# Minibinder mutations against guanosine-3',5'-bis(diphosphate) 3'-pyrophosphohydrolase

The target is guanosine-3',5'-bis(diphosphate) 3'-pyrophosphohydrolase from Alphaproteobacteria.

Target sequence: MPEPVFTALKPGPPRLEETAALAGHLHAGQVDKAGQPYIGHLVRVSRHLLRLFPDATPDERHAAWLHDAVEDTATTPEDLRALGYSETVIAIVRAVTKTDAAISYAERIDLMAREAPLGALRVKLADLSDNSDPARLATLPPERAASLGARYRAAIARLTEELAARG

Starting binder sequence: MSEFEKGRSEMSKVYWLMLEKGAFKLSSKVIPLLFRYLATGSEEDIKEFRKIAKEFFKELEKKQ

The two are predicted to dock like this:
């Protein structure tokens, strides 16, 4: 029986610190591509979100901590709703969650740019900022690092262009 | 604020600070204590959390 801490509590959105703790719980034991605790990625994404968007909303900040919860854990959007997260947080998480659709990474980024809410573009840019960190890419074989780096730069350019166009 | 709500706030804020400082070994150690306390209000779990937090704050003071 998974009993996410927030289902035993009163209704209402979790505090941001509680969302960070939930993410630490959901991703417990997971490691990133470099073999480091996955929670470190989420910490850095949260920092990138505020660096890139000092006006990031509470919903966007929550979504950044949860952005891989549906993709990489047993958590469902319905679980997030039961935990008290807003439909805005849930929509952002859904928009950044990879589907089973047989489309390329570049096509997925373009679809996100065209159809996703503003907060999803912001969260994805924060995610890409950590993924494209030279120190993280340096943990991979050089050709792999170059290929992923180019992929991430193209994604950043596409999403940045869309944000500028929207606003 | 109830004693439970005070404990919840305390543990969550300390956990947040552990993450901010990159203390991932300690943050991983306290997660089960935090979640059991949130589910049951167990005084034993917050007491153990506080012991680990003291070690964290000692290390933080040495860096300041």
């Amino acid at each position: 029986m998974p009993e996410p801490v927030f289902t035993a509590l009163k209704p209402g959105p979790p505090r941001l610190e509680e969302t960070a703790a939930l993410a630490g719980h959901l991703h417990a034991g997971q490691v990133d591509k470099a073999g480091q605790p996955y929670i470190g990625h989420l910490v850095r994404v949260s920092r990138h979100l505020l660096r890139l968007f000092p006006d990031a909303t509470p919903d966007e900040r929550h979504a950044a901590w949860l952005h891989d919860a549906v993709e990489d854990t047993a958590t469902t959007p319905e679980d997030l709703r039961a935990l008290g997260y807003s439909e805005t947080v849930i929509a952002i998480v859904r928009a950044v969650t990879k589907t089973d659709a047989a489309i390329s990474y570049a096509e997925r980024i373009d679809l996100m740019a065209r159809e996703a809410p503003l907060g999803a573009l912001r969260v994805k840019l924060a995610d890409l900022s950590d993924n494209s960190d030279p120190a993280r890419l340096a943990t991979l074989p050089p050709e792999r690092a170059a290929s992923l780096g180019a992929r991430y730069r193209a994604a950043i350019a596409r999403l940045t262009e869309e944000l500028a166009a929207r606003g | 604020m109830s004693e439970f709500e005070k404990g919840r706030s305390e543990m969550s804020k300390v956990y947040w600070l552990m993450l901010e400082k990159g203390a991932f070994k300690l943050s991983s150690k306290v997660i089960p204590l935090l979640f059991r306390y949130l589910a049951t209000g167990s005084e034993e779990d917050i007491k153990e959390f506080r012991k680990i937090a003291k070690e964290f704050f000692k290390e933080l003071e040495k860096k300041q």

All structures and outcomes here come from computation, not from experiment.

## Round 1: Tyr15→Met

With Tyr15→Met, predicted binding deteriorates sharply relative to the starting design. In the binder's first helix, Tyr15 lies against the target's Ala20 and Ala21, whereas the methionine variant cannot be placed reliably. A broad ring may cover these small side chains better than a flexible chain does.

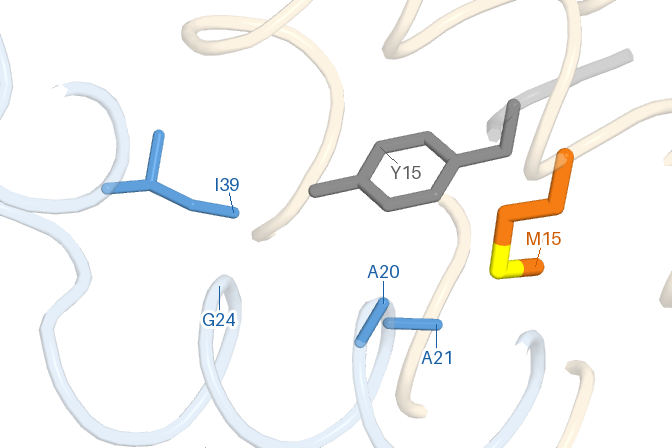
Tyr15→Met near the target's Ala20 and Ala21, with the old side chain gray, the new one orange and target residues blue. Here and below, any dashes link polar atoms that lie close in one sampled model; only those that persist from model to model count as bonds in the text.

## Round 2: Trp16→Tyr

After Trp16→Tyr, the binder is predicted to bind much more tightly, and this variant becomes the current lead. Both rings contact the target's Leu16, Glu17, Ala20 and Trp65, while the binder's Leu34 loses the target's Ala21 and its Phe35 loses Leu22. These contacts do not explain the gain, though the smaller ring may fit the site more comfortably.

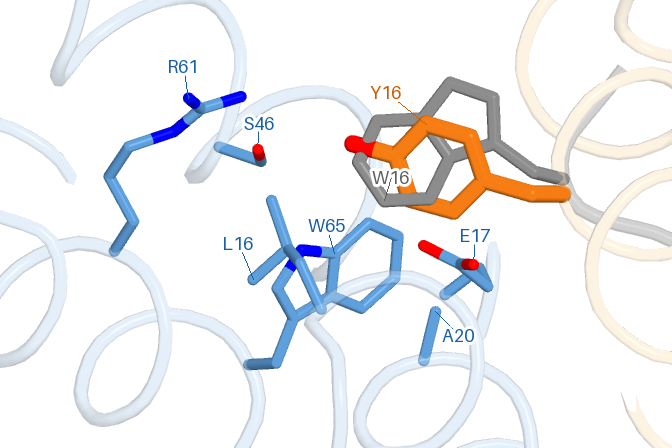
Trp16→Tyr among the target's Leu16, Glu17, Ala20 and Trp65.

## Round 3: Ser9→Asp

The Ser9→Asp variant underperforms the current lead in the predictions and is dropped. Serine has no lasting target contact. Aspartate forms a salt bridge with the target's Arg15 but also approaches its Glu18, and the binder's Lys13 ends up near Arg15. These like-charge pairings may outweigh the bridge.

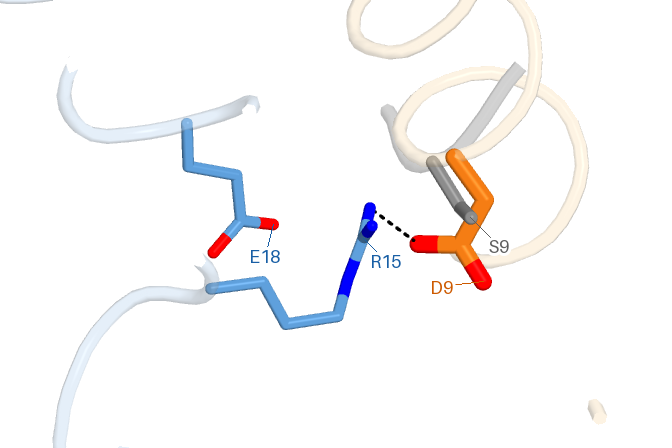
Ser9→Asp beside the target's Arg15 and Glu18.

## Round 4: Glu5→Trp

For Glu5→Trp, modelled binding deteriorates, so the current lead stays. Glutamate makes no persistent contact, while tryptophan reaches the target's Ala8 and Leu9. The binder's Tyr16 meanwhile loses the target's Leu16, though round 5 shows that this loss need not be costly, leaving the cause unclear.

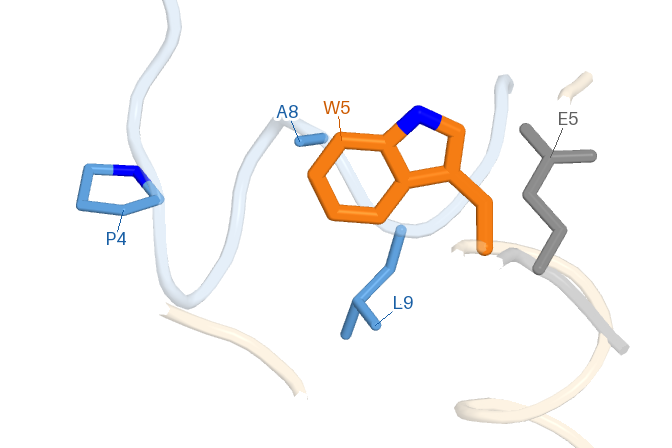
Glu5→Trp near the target's Ala8 and Leu9, with the old binder superimposed on the new pose.

## Round 5: Glu20→Met

After Glu20→Met, the binder is expected to bind about as before, and the mutation is not kept. Methionine retains the backbone hydrogen bond to the target's Arg47 and adds packing against Val43 and Trp65. That may be offset elsewhere, as the binder's Tyr16 loses the target's Leu16 and its Phe35 loses Val5.

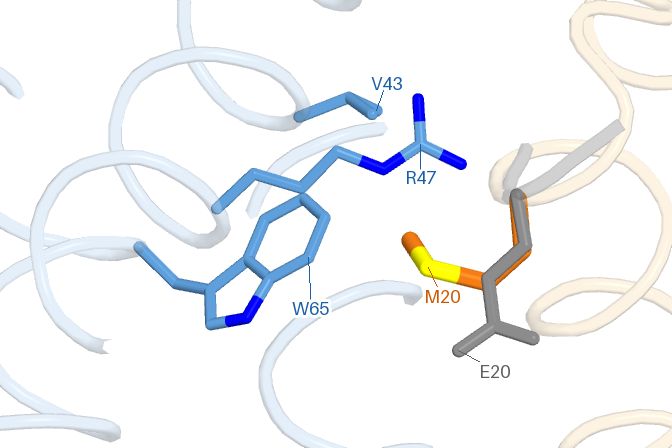
Glu20→Met beside the target's Val43, Arg47 and Trp65.

## Round 6: Leu19→Phe

The Leu19→Phe variant falls far short of the current lead in predicted binding. Leucine nestles against the target's Ile39, Val43 and Trp65, but phenylalanine yields no dependable model of the complex. Both are hydrophobic, so the larger, rigid ring probably fails on shape.

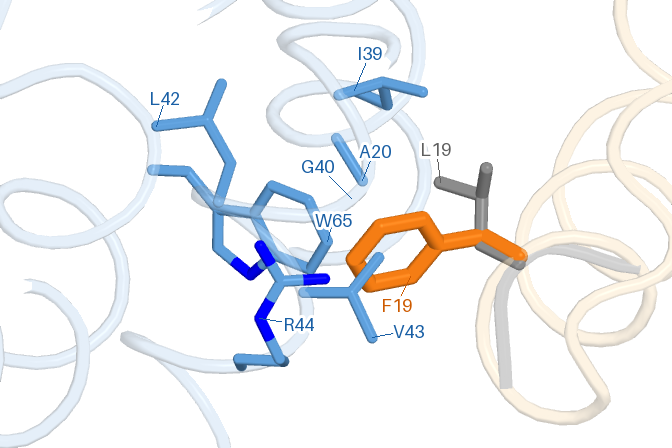
Leu19→Phe near the target's Ile39, Val43 and Trp65, with the variant overlaid on the earlier pose.

## Round 7: Phe4→Tyr

With Phe4→Tyr, computed binding drops steeply, and phenylalanine stays. Phe4 touches the target's Leu9 in the starting design but has no consistent contact in the current lead, and tyrosine only grazes Leu9. So small a change in contacts does not account for the loss.

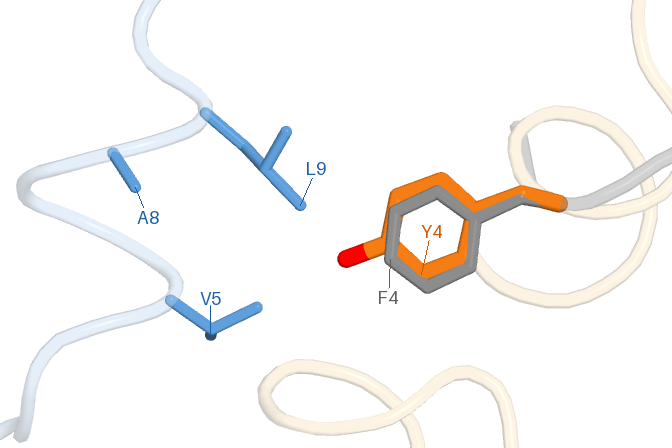
Phe4→Tyr near the target's Val5, Ala8 and Leu9.

## Round 8: Tyr16→His

After Tyr16→His, the binder is predicted to bind far more loosely than the current lead. Tyrosine spans the target's Leu16, Glu17, Ala20 and Trp65, while the histidine variant has no trustworthy placement. Its smaller, more polar ring presumably fills this largely hydrophobic site poorly.

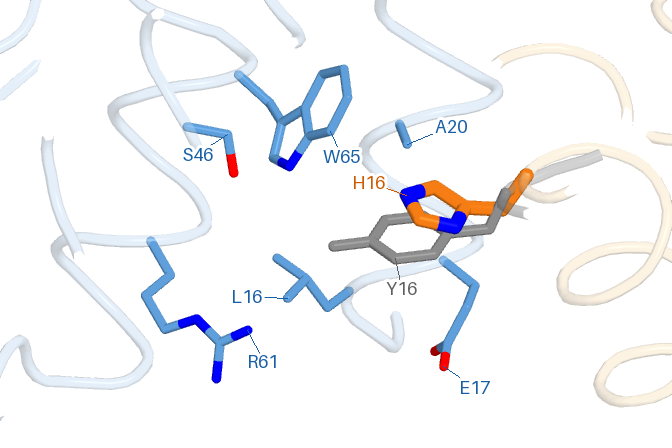
Tyr16→His among the target's Leu16, Glu17, Ala20 and Trp65.

## Round 9: Ile31→Arg

The Ile31→Arg variant badly underperforms the current lead in the predictions. From the second helix, Ile31 rests on the target's Ala21 and His25. With arginine the binding arrangement becomes uncertain, suggesting that a long, charged chain does not suit this close packing.

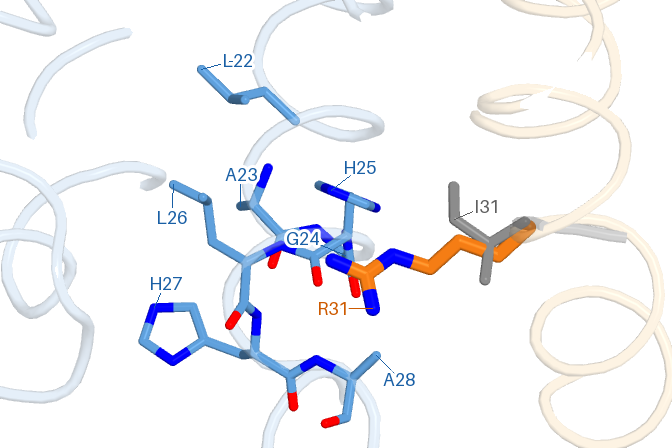
Ile31→Arg near the target's Gly24 and His25, with the variant overlaid on the earlier pose.

## Round 10: Ala39→Gln

For Ala39→Gln, predicted binding is essentially unchanged, and alanine stays. Alanine touches the target's Pro4, while glutamine meets Val5. The binder's Phe35 and Leu38 both gain the target's Phe6, and Phe35 regains Leu22, so additional contacts at this edge do not necessarily help.

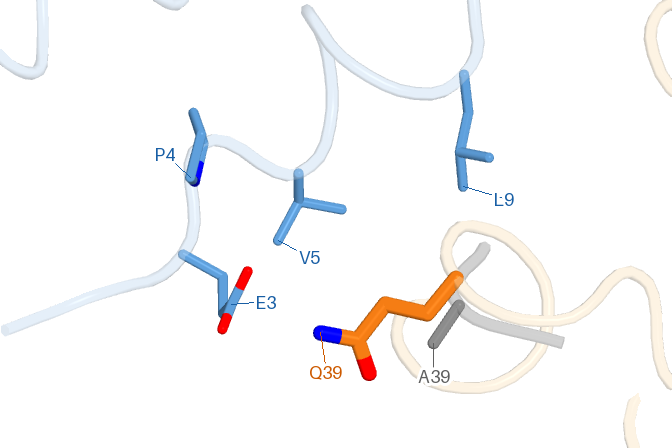
Ala39→Gln beside the target's Pro4 and Val5.

## Round 11: Tyr16→Leu

After Tyr16→Leu, the binder is expected to bind much more loosely than the current lead. Leucine keeps the target's Glu17 and Trp65 but misses its Leu16 and Ala20, and the binder's Phe35 loses the target's Val5 and Ala21. Hydrophobicity alone seems insufficient without tyrosine's reach and flat face.

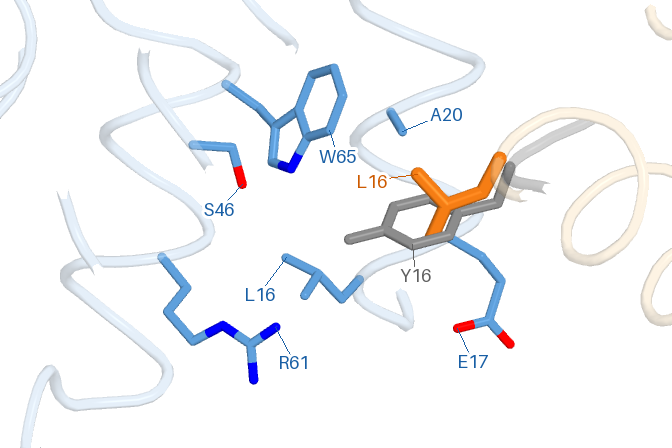
Tyr16→Leu among the target's Leu16, Glu17, Ala20 and Trp65.

## Round 12: Phe35→Tyr

The Phe35→Tyr variant performs like the current lead in the predictions and is not adopted. Phenylalanine contacts the target's Val5, Ala21 and His25, and tyrosine keeps Val5 and His25. This second-helix position apparently tolerates a hydroxyl on its ring.

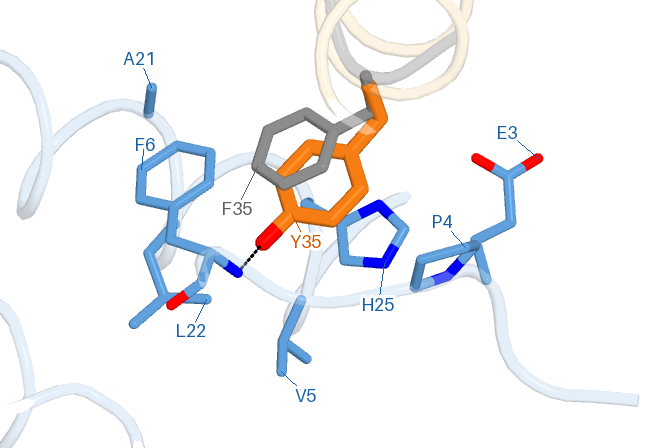
Phe35→Tyr near the target's Val5, Ala21 and His25.

## Round 13: Phe35→Lys

With Phe35→Lys, modelled binding deteriorates greatly relative to the current lead. Lysine gives up the target's Val5, Ala21 and His25 for contact with Phe6 and a salt bridge to Glu3, and the binder's Ile31 also loses Ala21. Since tyrosine is tolerated, the missing aromatic packing is the likely cause.

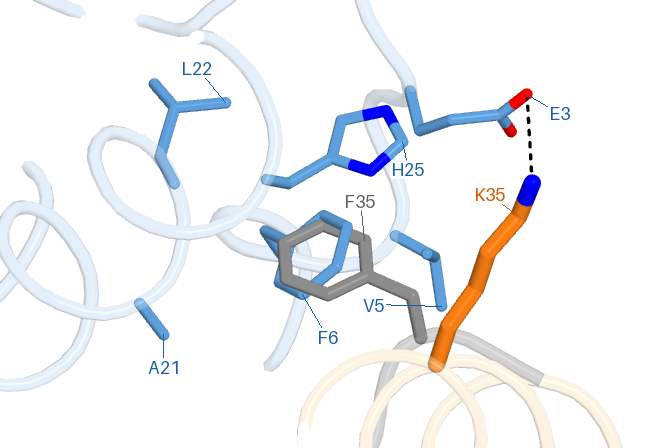
Phe35→Lys near the target's Glu3, Phe6 and His25.

## Round 14: Ser12→Arg

After Ser12→Arg, the binder is predicted to bind far more weakly than the current lead. Serine sits against the target's Glu17, and the arginine variant finds no convincing position on the target. Although Glu17 and Glu18 offer opposite charges, arginine may be too bulky here or repelled by the target's Arg15.

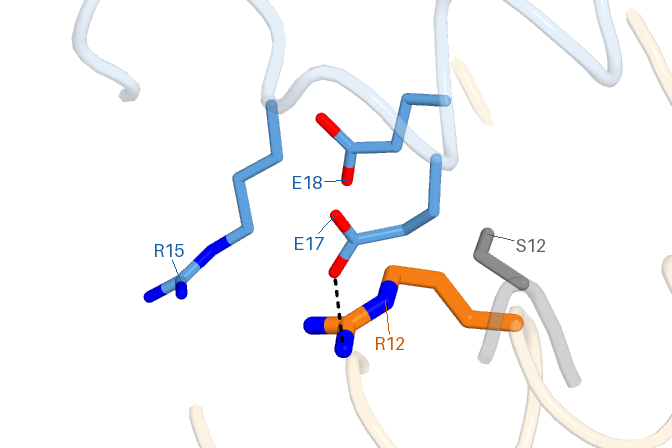
Ser12→Arg beside the target's Arg15, Glu17 and Glu18.

## Round 15: Tyr16→Glu

The Tyr16→Glu variant trails the current lead by a wide margin in predicted binding, and its placement is unreliable. It removes the ring that covers the target's Leu16, Ala20 and Trp65, and would put a negative charge near Glu17. Both changes plausibly hurt.

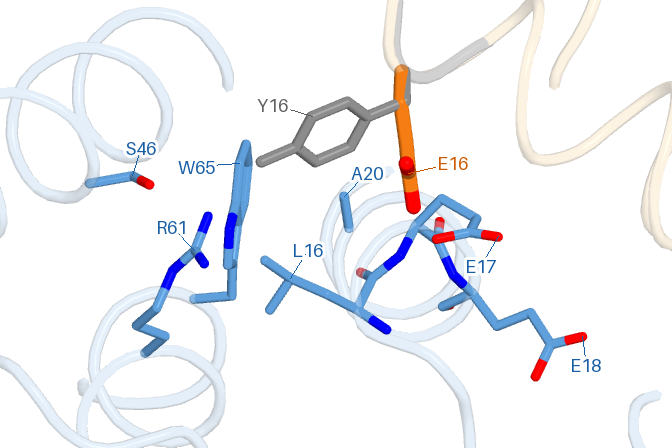
Tyr16→Glu near the target's Leu16, Glu17 and Trp65, with the variant overlaid on the earlier pose.

## Round 16: Gly7→Asn

With Gly7→Asn, predicted binding improves, and the variant becomes the current lead. Neither residue contacts the target steadily, though the binder's Phe35 gains the target's Phe6 and Leu22. Those gains bring no benefit in round 10, so the explanation may instead be that replacing flexible glycine steadies the first helix.

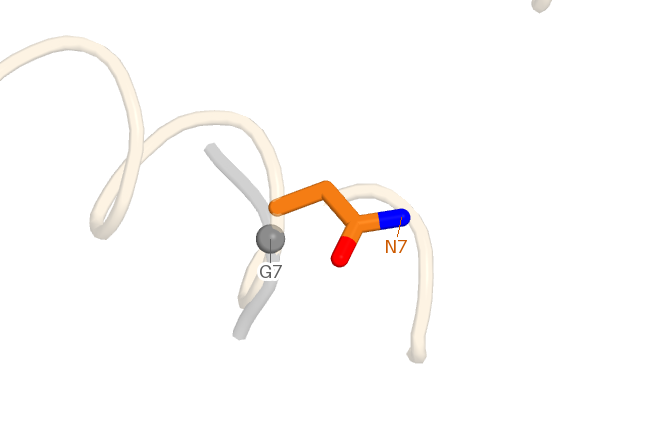
Gly7→Asn, with no target residue close enough to draw.

## Round 17: Arg8→Glu

After Arg8→Glu, the binder is expected to bind much more loosely, so arginine stays. Arg8 forms a salt bridge with the target's Glu18, hydrogen-bonds to the Leu9 backbone and lies against Lys10. Glutamate pairs with the target's Arg15 instead, but loses that hydrogen bond and sits near Glu18. As in round 3, repulsion from Glu18 may help cancel the new bridge.

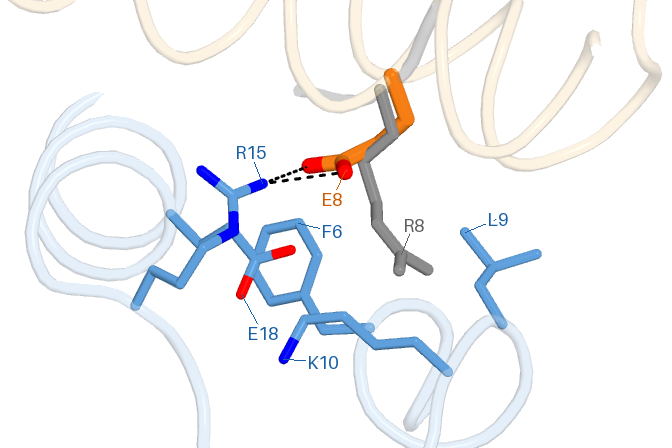
Arg8→Glu among the target's Leu9, Lys10, Arg15 and Glu18.

## Round 18: Lys13→Asn

The Lys13→Asn variant outperforms the current lead in the predictions and replaces it. Lysine rests against the target's Glu17, whereas asparagine hydrogen-bonds to Arg15. The binder's Ser12 now bonds to Arg15 too, and its Lys25 reaches the target's Pro37. A neutral amide probably suits Arg15 because it can accept a hydrogen bond without being repelled by the nearby glutamates.

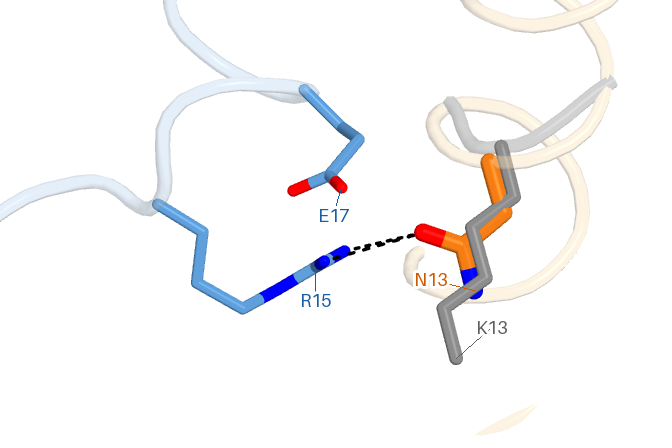
Lys13→Asn beside the target's Arg15 and Glu17.

## Final design

The best design carries Trp16→Tyr, Gly7→Asn and Lys13→Asn. It is predicted to bind far better than the starting design, with a confidently modelled interface.

Final binder sequence: MSEFEKNRSEMSNVYYLMLEKGAFKLSSKVIPLLFRYLATGSEEDIKEFRKIAKEFFKELEKKQ

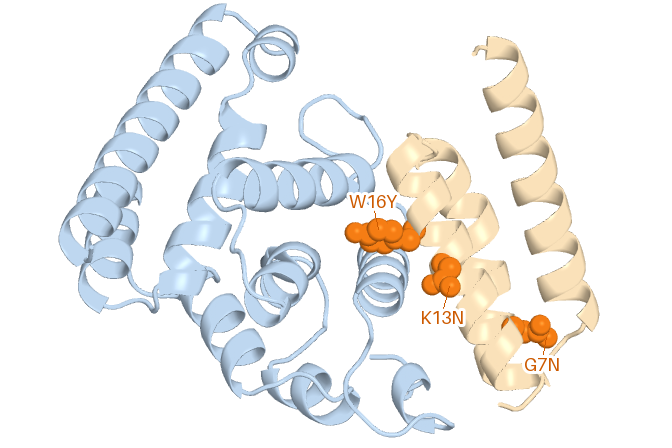
The final complex, with the target pale blue, the binder pale orange and the mutated side chains as orange spheres.

## What the target wants from a binder

The predictions favor closely fitted hydrophobic packing. On the binder's first helix, that means Tyr15 over the target's Ala20 and Ala21, Tyr16 between its Leu16 and Trp65, and Leu19 against its Ile39 and Val43. At position 16, tyrosine beats both larger tryptophan and the smaller residues tried. On the second helix, the predictions favor Ile31 and an aromatic ring at position 35, both near the target's His25. The binder's Phe24 also packs against the target's Ile39, Gly40 and Val43, but is untested.

Around the target's Arg15, Glu17 and Glu18, the models prefer arginine at binder position 8 and small, neutral hydrogen-bonding residues at 12 and 13. They also prefer asparagine to glycine at 7, and phenylalanine to tyrosine at 4. Positions 20 and 39 tolerate the substitutions tried.

The predictions disfavor acidic residues near the target's Glu18, charges at binder positions 16, 31 and 35, and added bulk at 5, 12 and 19. A new salt bridge is no guarantee of better predicted binding when it comes with like-charge neighbors or lost packing.